Biochemist: The target is a molybdopterin-dependent oxidoreductase from Cytophagaceae.

Target sequence: MHLYKQTKWLLLIFACSLIASNALSQSVSEKQGISVSGEVTKAISLKAADISTLKHIHVKAKDKDGAIHTYSGVPLITILEQAGVSLGSQLKGDNLSNFILINAADGYEVLFSLAEVDPEFTDRTILLADKQDGKPLPTGIGPYRIVIPAEKKHARWIRRVVSIQVLSAKQ

Starting nanobody, numbered sequentially along the chain: EVKLVESGGGLVQPGGSLRLSCAASGSISRFNGIGWYRQTPGKQRDLVADILRNGITNYGDSVKGRFTISRDNTKNTVYLQMNSLKPEDTAVYYCYGYTSDDDEYWGQGTQVTVSS

Predicted structure:
């Protein structure tokens, strides 16, 4: 009977410790970059330093304000390649039912088929932007945003990107 | 077509407190993020605080621990409680919201002056 009382006290302390750890992990995750998971060969967590080492390109695109801006960032396909997603010559057959779900810090989600991000299927660029007109993205928009120069609507120009999940529509 | 109207600005001494309100003419649940920016003459608007659709709050580094953002969805109002005010907090404070279509909405601004 006395041993069980001591055990219950230890379990309560352990449970409180876990709750505190989850809160800290969530805060750090929002500030540290982008995770890629799901139907991948290697789930990855790309911190800001990791993303900065990837090849950046510049694209011009008209924002909703009507102004043309120069965005700098990493093509979305390059991010997916870091996780070993089946793209290019491997994007065929059953893999054509795969898509990505992009999540923002605000809870917004948008999706793209893998074919939409693959230059073997389209000349259109989907960019993970980290700069606008040579400057970091504003705090309310960045650090990462999706930019799609050829898309007429801006609804998929999702702000504050935190994660990418690769999923299959195949049942 | 949503209008944002700020209130609660004014003159206060250093160390004092103010509470700003932003009343929306429509539902604030349509915003992916809503909050405040501030601007001093000759400078760009800086994010003070926002609250996201999922309830996550963000603060500018200079106001963390002193300012608190909150919202009341039934009143379509967002609040900014400003404590321990400093002269550096003197600015025009603008209510700001954005939607999933990347539409942006700005209020007209309310002056906050922190001076002896």
């Amino acid at each position: 009977m006395h041993l069980y009382k001591q055990t219950k006290w230890l379990l309560l302390i352990f449970a409180c410790s876990l709750i505190a750890s989850n809160a800290l992990s969530q805060s750090v995750s929002e500030k540290q970059g982008i995770s890629v998971s799901g139907e991948v060969t290697k789930a990855i967590s790309l911190k800001a330093a990791d993303i900065s080492t990837l090849k950046h390109i510049h694209v011009k695109a008209k924002d909703k304000d009507g102004a043309i801006h120069t965005y700098s960032g990493v093509p979305l396909i390059t991010i997916l390649e870091q996780a070993g997603v089946s793209l290019g010559s491997q994007l065929k057959g059953d893999n054509l039912s795969n898509f990505i779900l992009i999540n923002a810090a605000d809870g917004y989600e948008v999706l793209f088929s893998l074919a939409e991000v693959d230059p073997e299927f389209t000349d259109r660029t989907i960019l993970l932007a980290d700069k606008q007109d040579g400057k970091p993205l504003p705090t309310g928009i960045g650090p990462y945003r999706i930019v799609i120069p050829a898309e007429k609507k801006h609804a998929r120009w999702i702000r504050r990107v935190v994660s990418i999940q690769v999923l299959s529509a195949k049942q | 077509e949503v209008k944002l109207v700020e209130s609660g600005g004014g003159l206060v001494q250093p160390g004092g407190s103010l509470r700003l309100s932003c009343a929306a003419s429509g539902s604030i649940s349509r915003f992916n993020g809503i909050g405040w920016y501030r601007q001093t003459p000759g400078k760009q608007r800086d994010l003070v605080a926002d609250i996201l659709r999922n309830g996550i709050t963000n603060y500018g580094d200079s106001v963390k621990g002193r300012f608190t953002i909150s919202r009341d969805n039934t009143k379509n109002t967002v609040y900014l409680q400003m404590n321990s005010l400093k002269p550096e907090d003197t600015a025009v404070y603008y209510c700001y919201g954005y939607t999933s279509d990347d539409d942006e909405y700005w209020g007209q601004g309310t002056q906050v002056t922190v001076s002896s």

All structures and outcomes here are computed, not measured.

The first trial changes binder N to H at position 32 and D to M at 101. Which way does predicted affinity move?

Structural biologist: Upward, and both mutations stay. In CDR1, H32 keeps the packing on target D106, hydrogen-bonds to its backbone and reaches Y108. In CDR3, M101 trades a backbone hydrogen bond to target K64 for packing against Y108, A155, W157, I158 and R159. Flexible, nonpolar methionine plausibly suits that patch, but either mutation could be responsible.

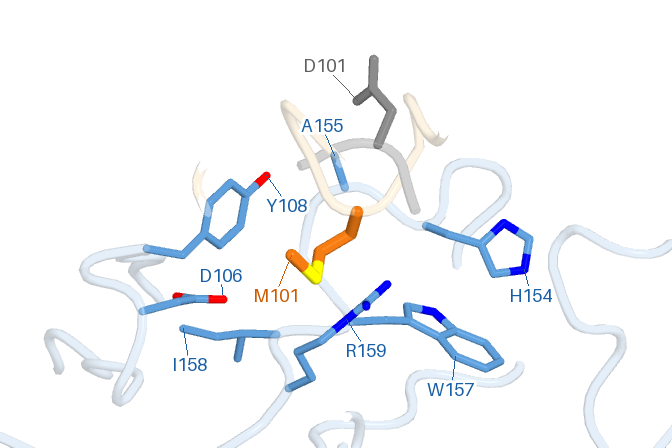
D to M at 101 near target Y108 and W157, with the old side chain gray, the new orange and target residues blue. The close-ups each come from a single predicted structure, whose polar contacts are dashed; the text follows the consensus of the predictions, so the two can differ.

Biochemist: Does N to Y at 58, in CDR2, make a better predicted binder than the current lead?

Structural biologist: A far poorer one, with no reliable docking. N58 only grazes target R160, so lost contacts explain little; the ring may not fit this arrangement.

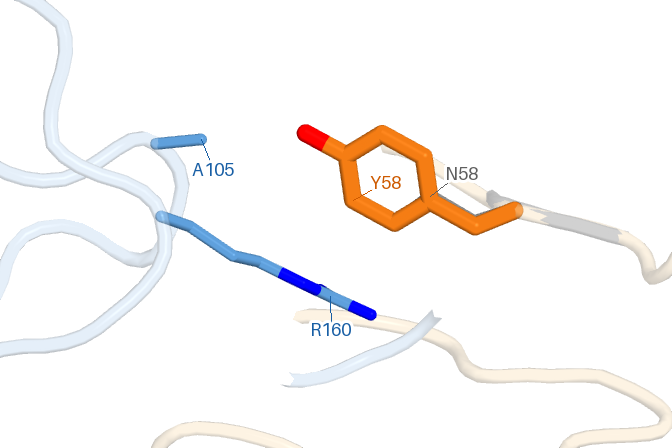
N to Y at 58, overlaid on the earlier pose, near target A105 and R160.

Biochemist: What happens with L to N at 52, Y to N at 98 and D to N at 103?

Structural biologist: Predicted affinity falls sharply, and no convincing complex forms. Binder L52 rests on target A105 and D106, while Y98 packs on and hydrogen-bonds to D106. Small, polar asparagines probably cover that loop poorly. D103 contributes little contact.

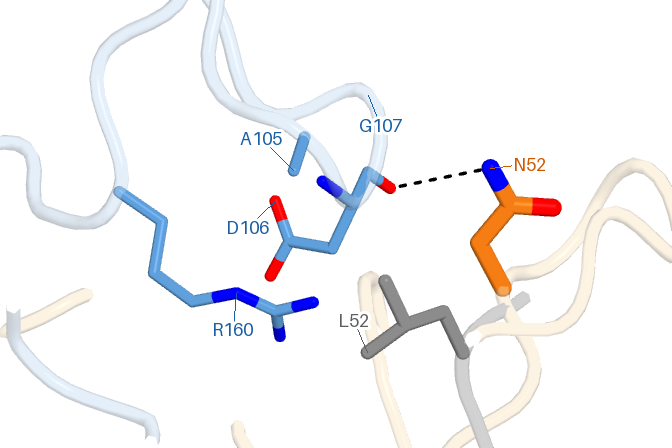
L to N at 52 beside target A105 and D106.

Biochemist: Does predicted binding survive N to D at 54, N to G at 58 and S to D at 100?

Structural biologist: No, it weakens greatly, leaving the pose uncertain. Both asparagines are peripheral, while S100 lies against target Y108. Added negative charge near target D106 might be unwelcome, though no mutation is isolated.

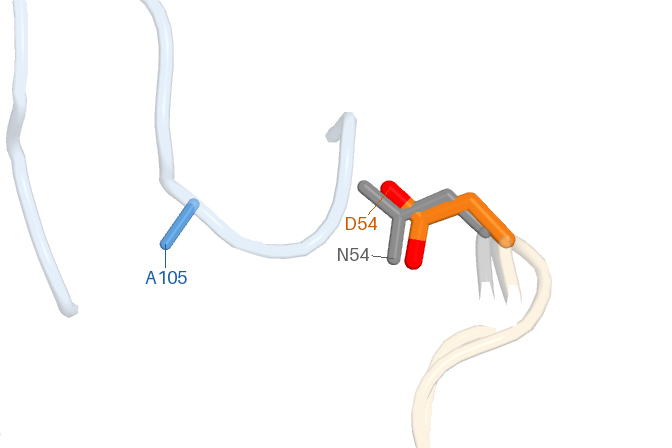
N to D at 54, overlaid on the earlier pose, near target A105.

Biochemist: Do Y to L at 98, M to V at 101 and D to S at 103 impair predicted binding?

Structural biologist: Yes, severely; the nanobody finds no dependable position. Leucine lacks the hydroxyl for bonding to target D106, and valine probably cannot span methionine's patch.

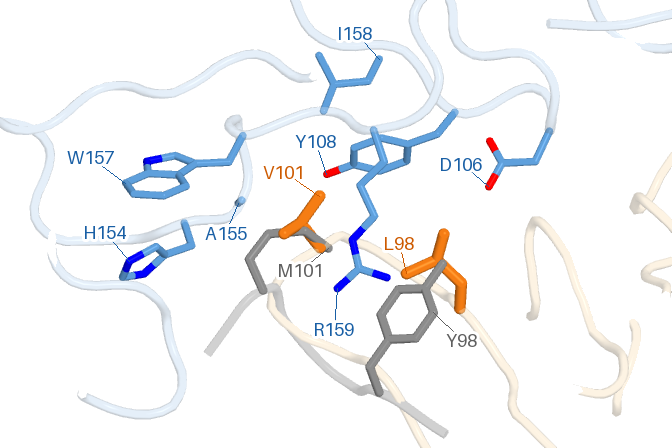
M to V at 101 and Y to L at 98 near target D106, Y108 and W157.

Biochemist: Is D to Y at 103 alone a predicted improvement?

Structural biologist: No, a large regression, without a credible pose. D103 just brushes target K64, so contacts don't explain it. Losing negative charge near lysine, or adding bulk, may matter.

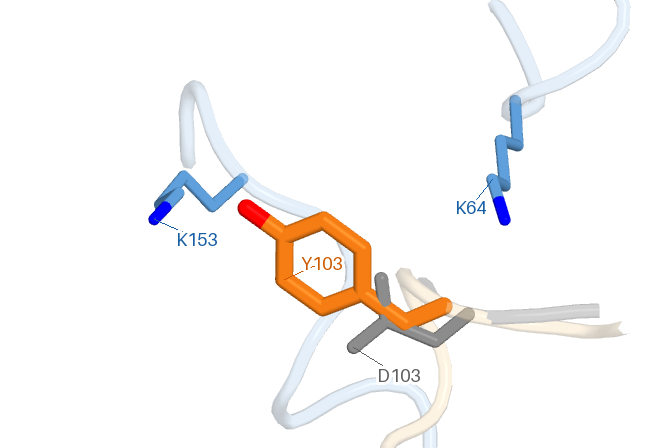
D to Y at 103 near target K64 and K153.

Biochemist: Which way do Y to L at 98 and S to Y at 100 shift predicted affinity?

Structural biologist: Steeply downward, with the docking unresolved. Leucine again forfeits the hydrogen bond to target D106, and a ring replacing little serine could crowd target Y108.

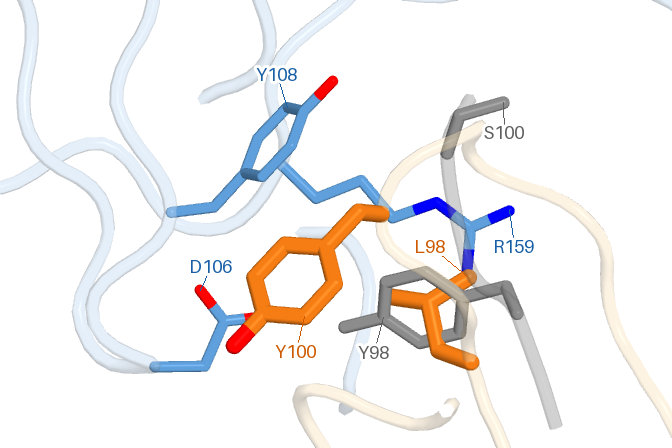
Y to L at 98 and S to Y at 100 near target D106 and Y108.

Biochemist: With D to S at 50, is the binder expected to beat the current lead?

Structural biologist: No, it is much poorer and has no settled pose. This CDR2 aspartate forms a salt bridge with target R160, which neutral serine cannot replace. That pairing looks like an anchor.

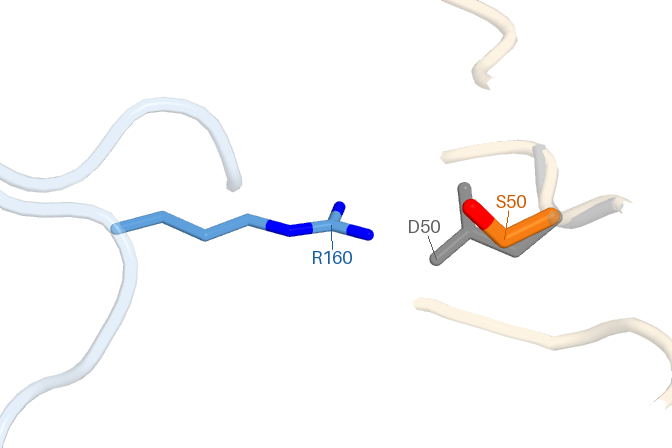
D to S at 50, overlaid on the earlier pose, near target R160.

Biochemist: How does predicted affinity respond to G to A at 33?

Structural biologist: It rises greatly, and A33 is carried forward. The CDR1 glycine has no consistent target contact, and alanine merely skims target R160, too little to explain the gain. Its methyl may steady the loop by restricting the backbone.

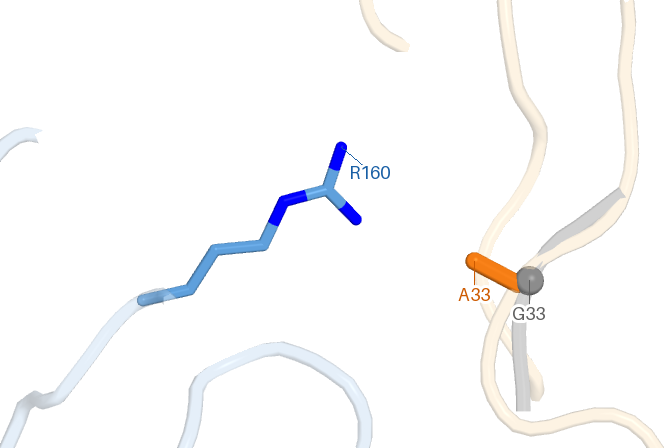
G to A at 33 near target R160.

Biochemist: Does modelled binding withstand L to R at 52 and Y to D at 96?

Structural biologist: No, it weakens drastically, with no trustworthy complex. Position 52 exchanges nonpolar packing on target A105 and D106 for a charge near R160, which could repel it. Aspartate at 96, in CDR3, may be too short to replace tyrosine's hydrogen bond to target R159.

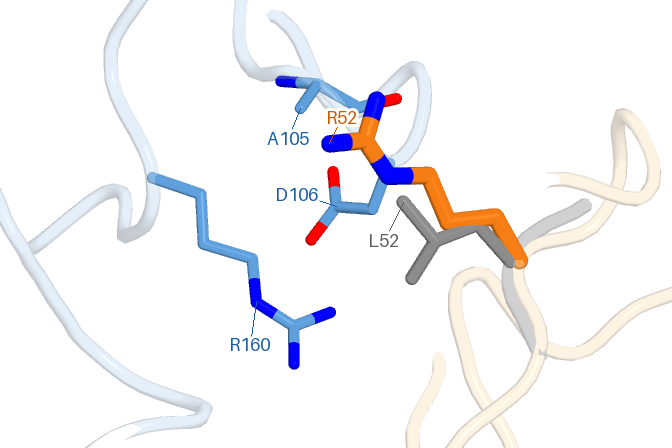
L to R at 52, overlaid on the earlier pose, near target A105, D106 and R160.

Biochemist: Take L to W at 52, N to H at 54, Y to R at 96 and Y to G at 98. Is predicted binding impaired?

Structural biologist: Yes, badly, and the placement becomes unreliable. Gone are the two tyrosines that hydrogen-bond to target R159 and D106, and R96 may repel R159. Tryptophan and histidine cannot be judged separately.

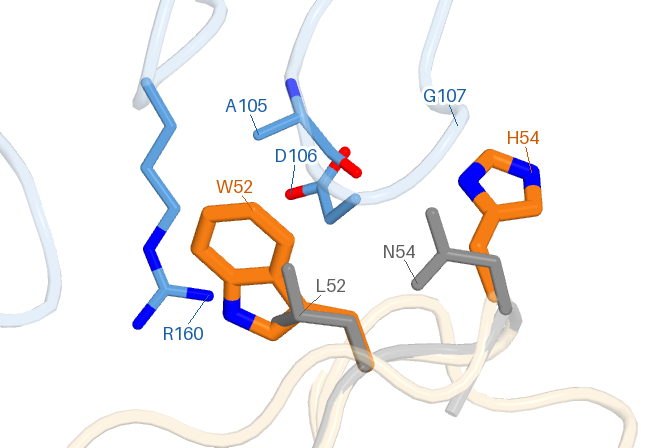
L to W at 52 and N to H at 54, overlaid on the earlier pose, near target A105 and D106.

Biochemist: Do H to N at 32 and M to D at 101, restoring the starting residues, improve the prediction?

Structural biologist: No, it regresses markedly. N32 still touches target D106 but loses histidine's hydrogen bonds to the D106 and Y108 backbones. D101 scarcely reaches Y108, giving up methionine's broad packing. The original pair evidently matters even with A33 present.

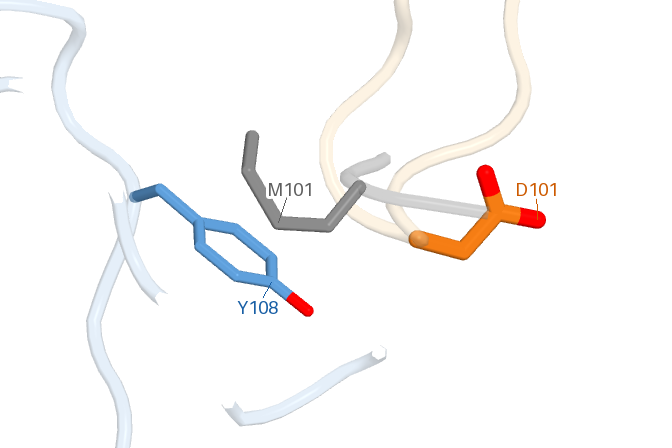
M to D at 101 near target Y108, with the old binder overlaid on the new pose.

Biochemist: Where does predicted affinity go with L to F at 52, T to I at 99 and E to D at 104?

Structural biologist: Up, and all three enter the current lead. F52 keeps target A105 and D106 and adds R160; aromatic rings often pack well against arginine. Position 104 switches its salt bridge from target R159 to K64, while 99 remains marginal. Binder Y98 gains a hydrogen bond to R160, and D102 loses one to K64. The credit cannot be divided.

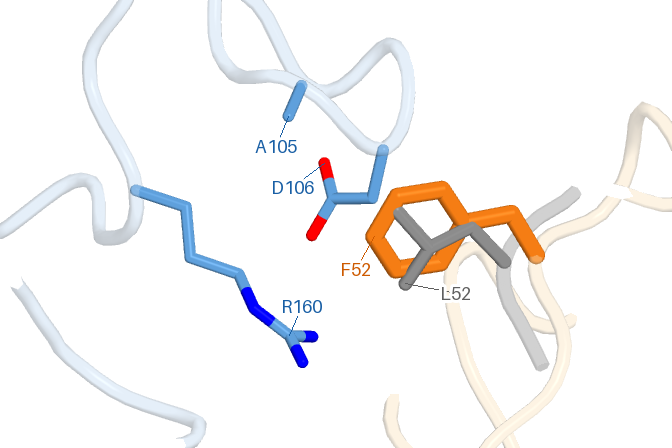
L to F at 52 beside target A105, D106 and R160.

Biochemist: Does S to N at 100 give a better modelled binder?

Structural biologist: No, a much poorer one. Asparagine packs on target Y108 as serine does, but binder Y98 loses its bond to target R160. The larger side chain may nudge CDR3 in this setting.

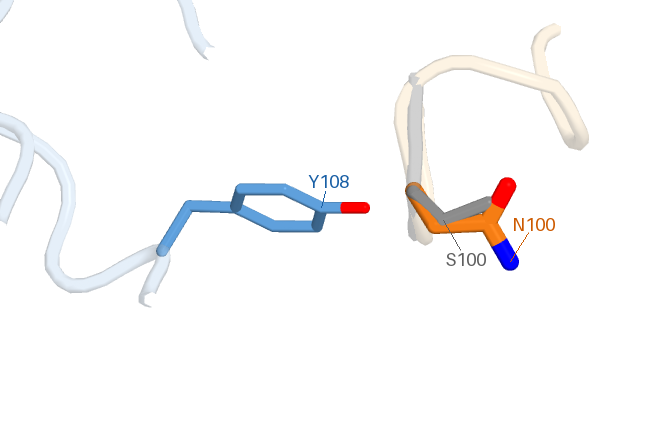
S to N at 100 beside target Y108.

Biochemist: Describe the effect of I to D at 56, N to Y at 58, S to N at 100 and M to D at 101.

Structural biologist: Predicted affinity rises, and all four are kept. CDR2 engages a new stretch of target: D56 packs on V28, Y58 on V28, E30 and T139, and Y59 on S27, while T57 hydrogen-bonds to the Q26 and V28 backbones.

In CDR3, N100 hydrogen-bonds to target Y108. D101 replaces methionine's packing with salt bridges to target R145 and R159, despite nearby D63. Binder Y98 lets go of target D106 and R160. Y58 and N100 each fare badly alone, as does D101 with N32, so their value seems to depend on the combination.

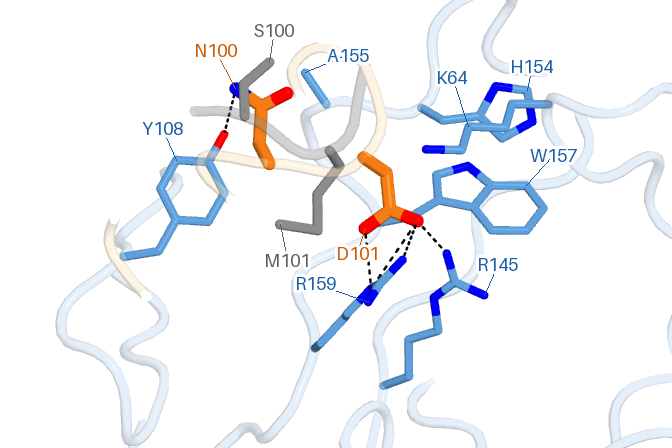
M to D at 101 and S to N at 100 near target Y108, R145 and R159.

Biochemist: Does predicted binding survive D to G at 50, D to F at 56, Y to L at 58 and I to T at 99?

Structural biologist: No, it deteriorates sharply, without a believable pose. Glycine removes the salt bridge to target R160, already a costly loss with serine. Changing 56 and 58 may also disturb packing around target V28.

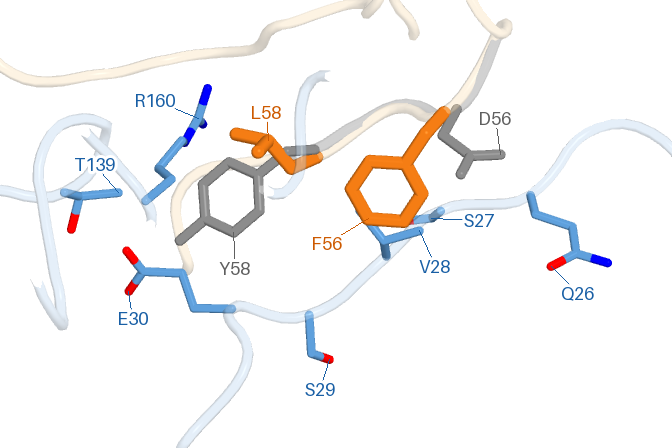
Y to L at 58 and D to F at 56, overlaid on the earlier pose, near target V28 and E30.

Biochemist: Do Y to D at 59, Y to K at 96, N to T at 100 and D to L at 101 hurt predicted binding?

Structural biologist: Yes, it weakens. K96 puts positive charge beside target R159 in place of a hydrogen bond, T100 loses the bond to Y108, and L101 trades salt bridges for packing. Binder H32 also loses target D106. Gains, including a hydrogen bond from D59 to target S27, apparently don't compensate.

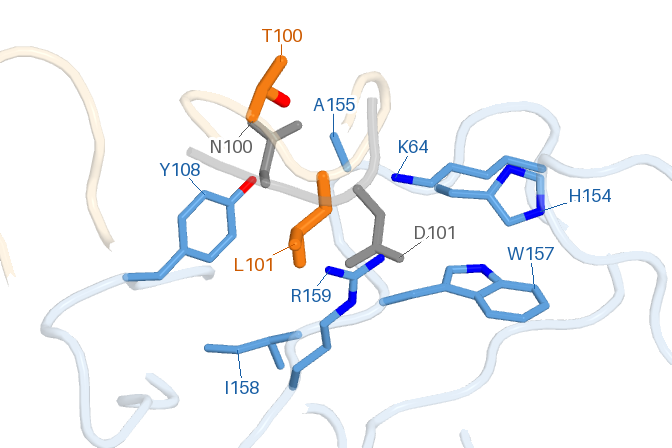
D to L at 101 and N to T at 100 near target Y108 and R159.

Biochemist: Are D to W at 50 and T to S at 57 a predicted improvement?

Structural biologist: No, a major regression, with docking in doubt. Serine could preserve the backbone pairing with target Q26 and V28, so losing the R160 salt bridge to bulky tryptophan is the likelier cause.

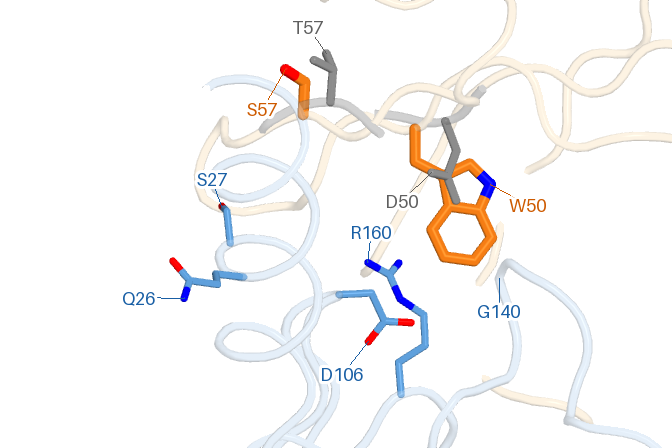
T to S at 57 and D to W at 50 near target Q26 and R160.

Biochemist: Which design is best overall, and what does this target want?

Structural biologist: The one that introduces D56 alongside Y58, N100 and D101. It has a confident modelled interface and is predicted to bind far better than the start.

Final sequence: EVKLVESGGGLVQPGGSLRLSCAASGSISRFHAIGWYRQTPGKQRDLVADIFRNGDTYYGDSVKGRFTISRDNTKNTVYLQMNSLKPEDTAVYYCYGYINDDDDYWGQGTQVTVSS

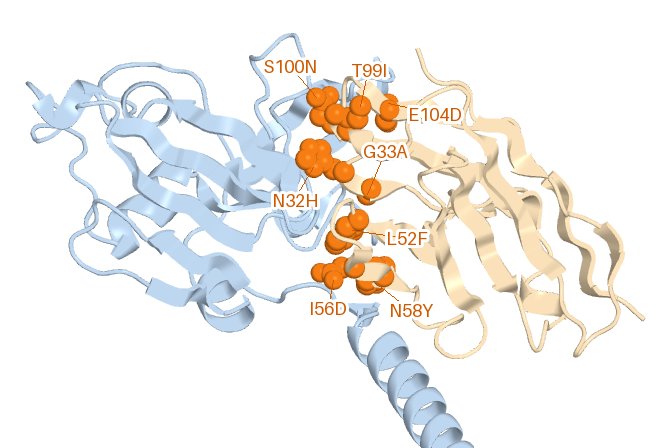
The final complex, target pale blue and binder pale orange, with side chains differing from the start as orange spheres.

Structural biologist: The predictions favor acidic binder residues facing the target's basic ones: D50 with R160, D101 with R145 and R159, and D104 with K64. They favor rings around the target's A105 to Y108 loop, from H32 and F52, with alanine at 33 and tyrosines at 96 and 98 against target R159. Binder residues 56 to 59 extend the interface along target Q26 to E30 through backbone pairing and packing.

They disfavor removing D50, replacing those tyrosines or putting positive charge near the target's arginines, though much of that evidence comes from combined mutations. Y58, N100 and D101 are favored together with D56; outside that combination, the better predictions have asparagine at 58, serine at 100 and methionine at 101.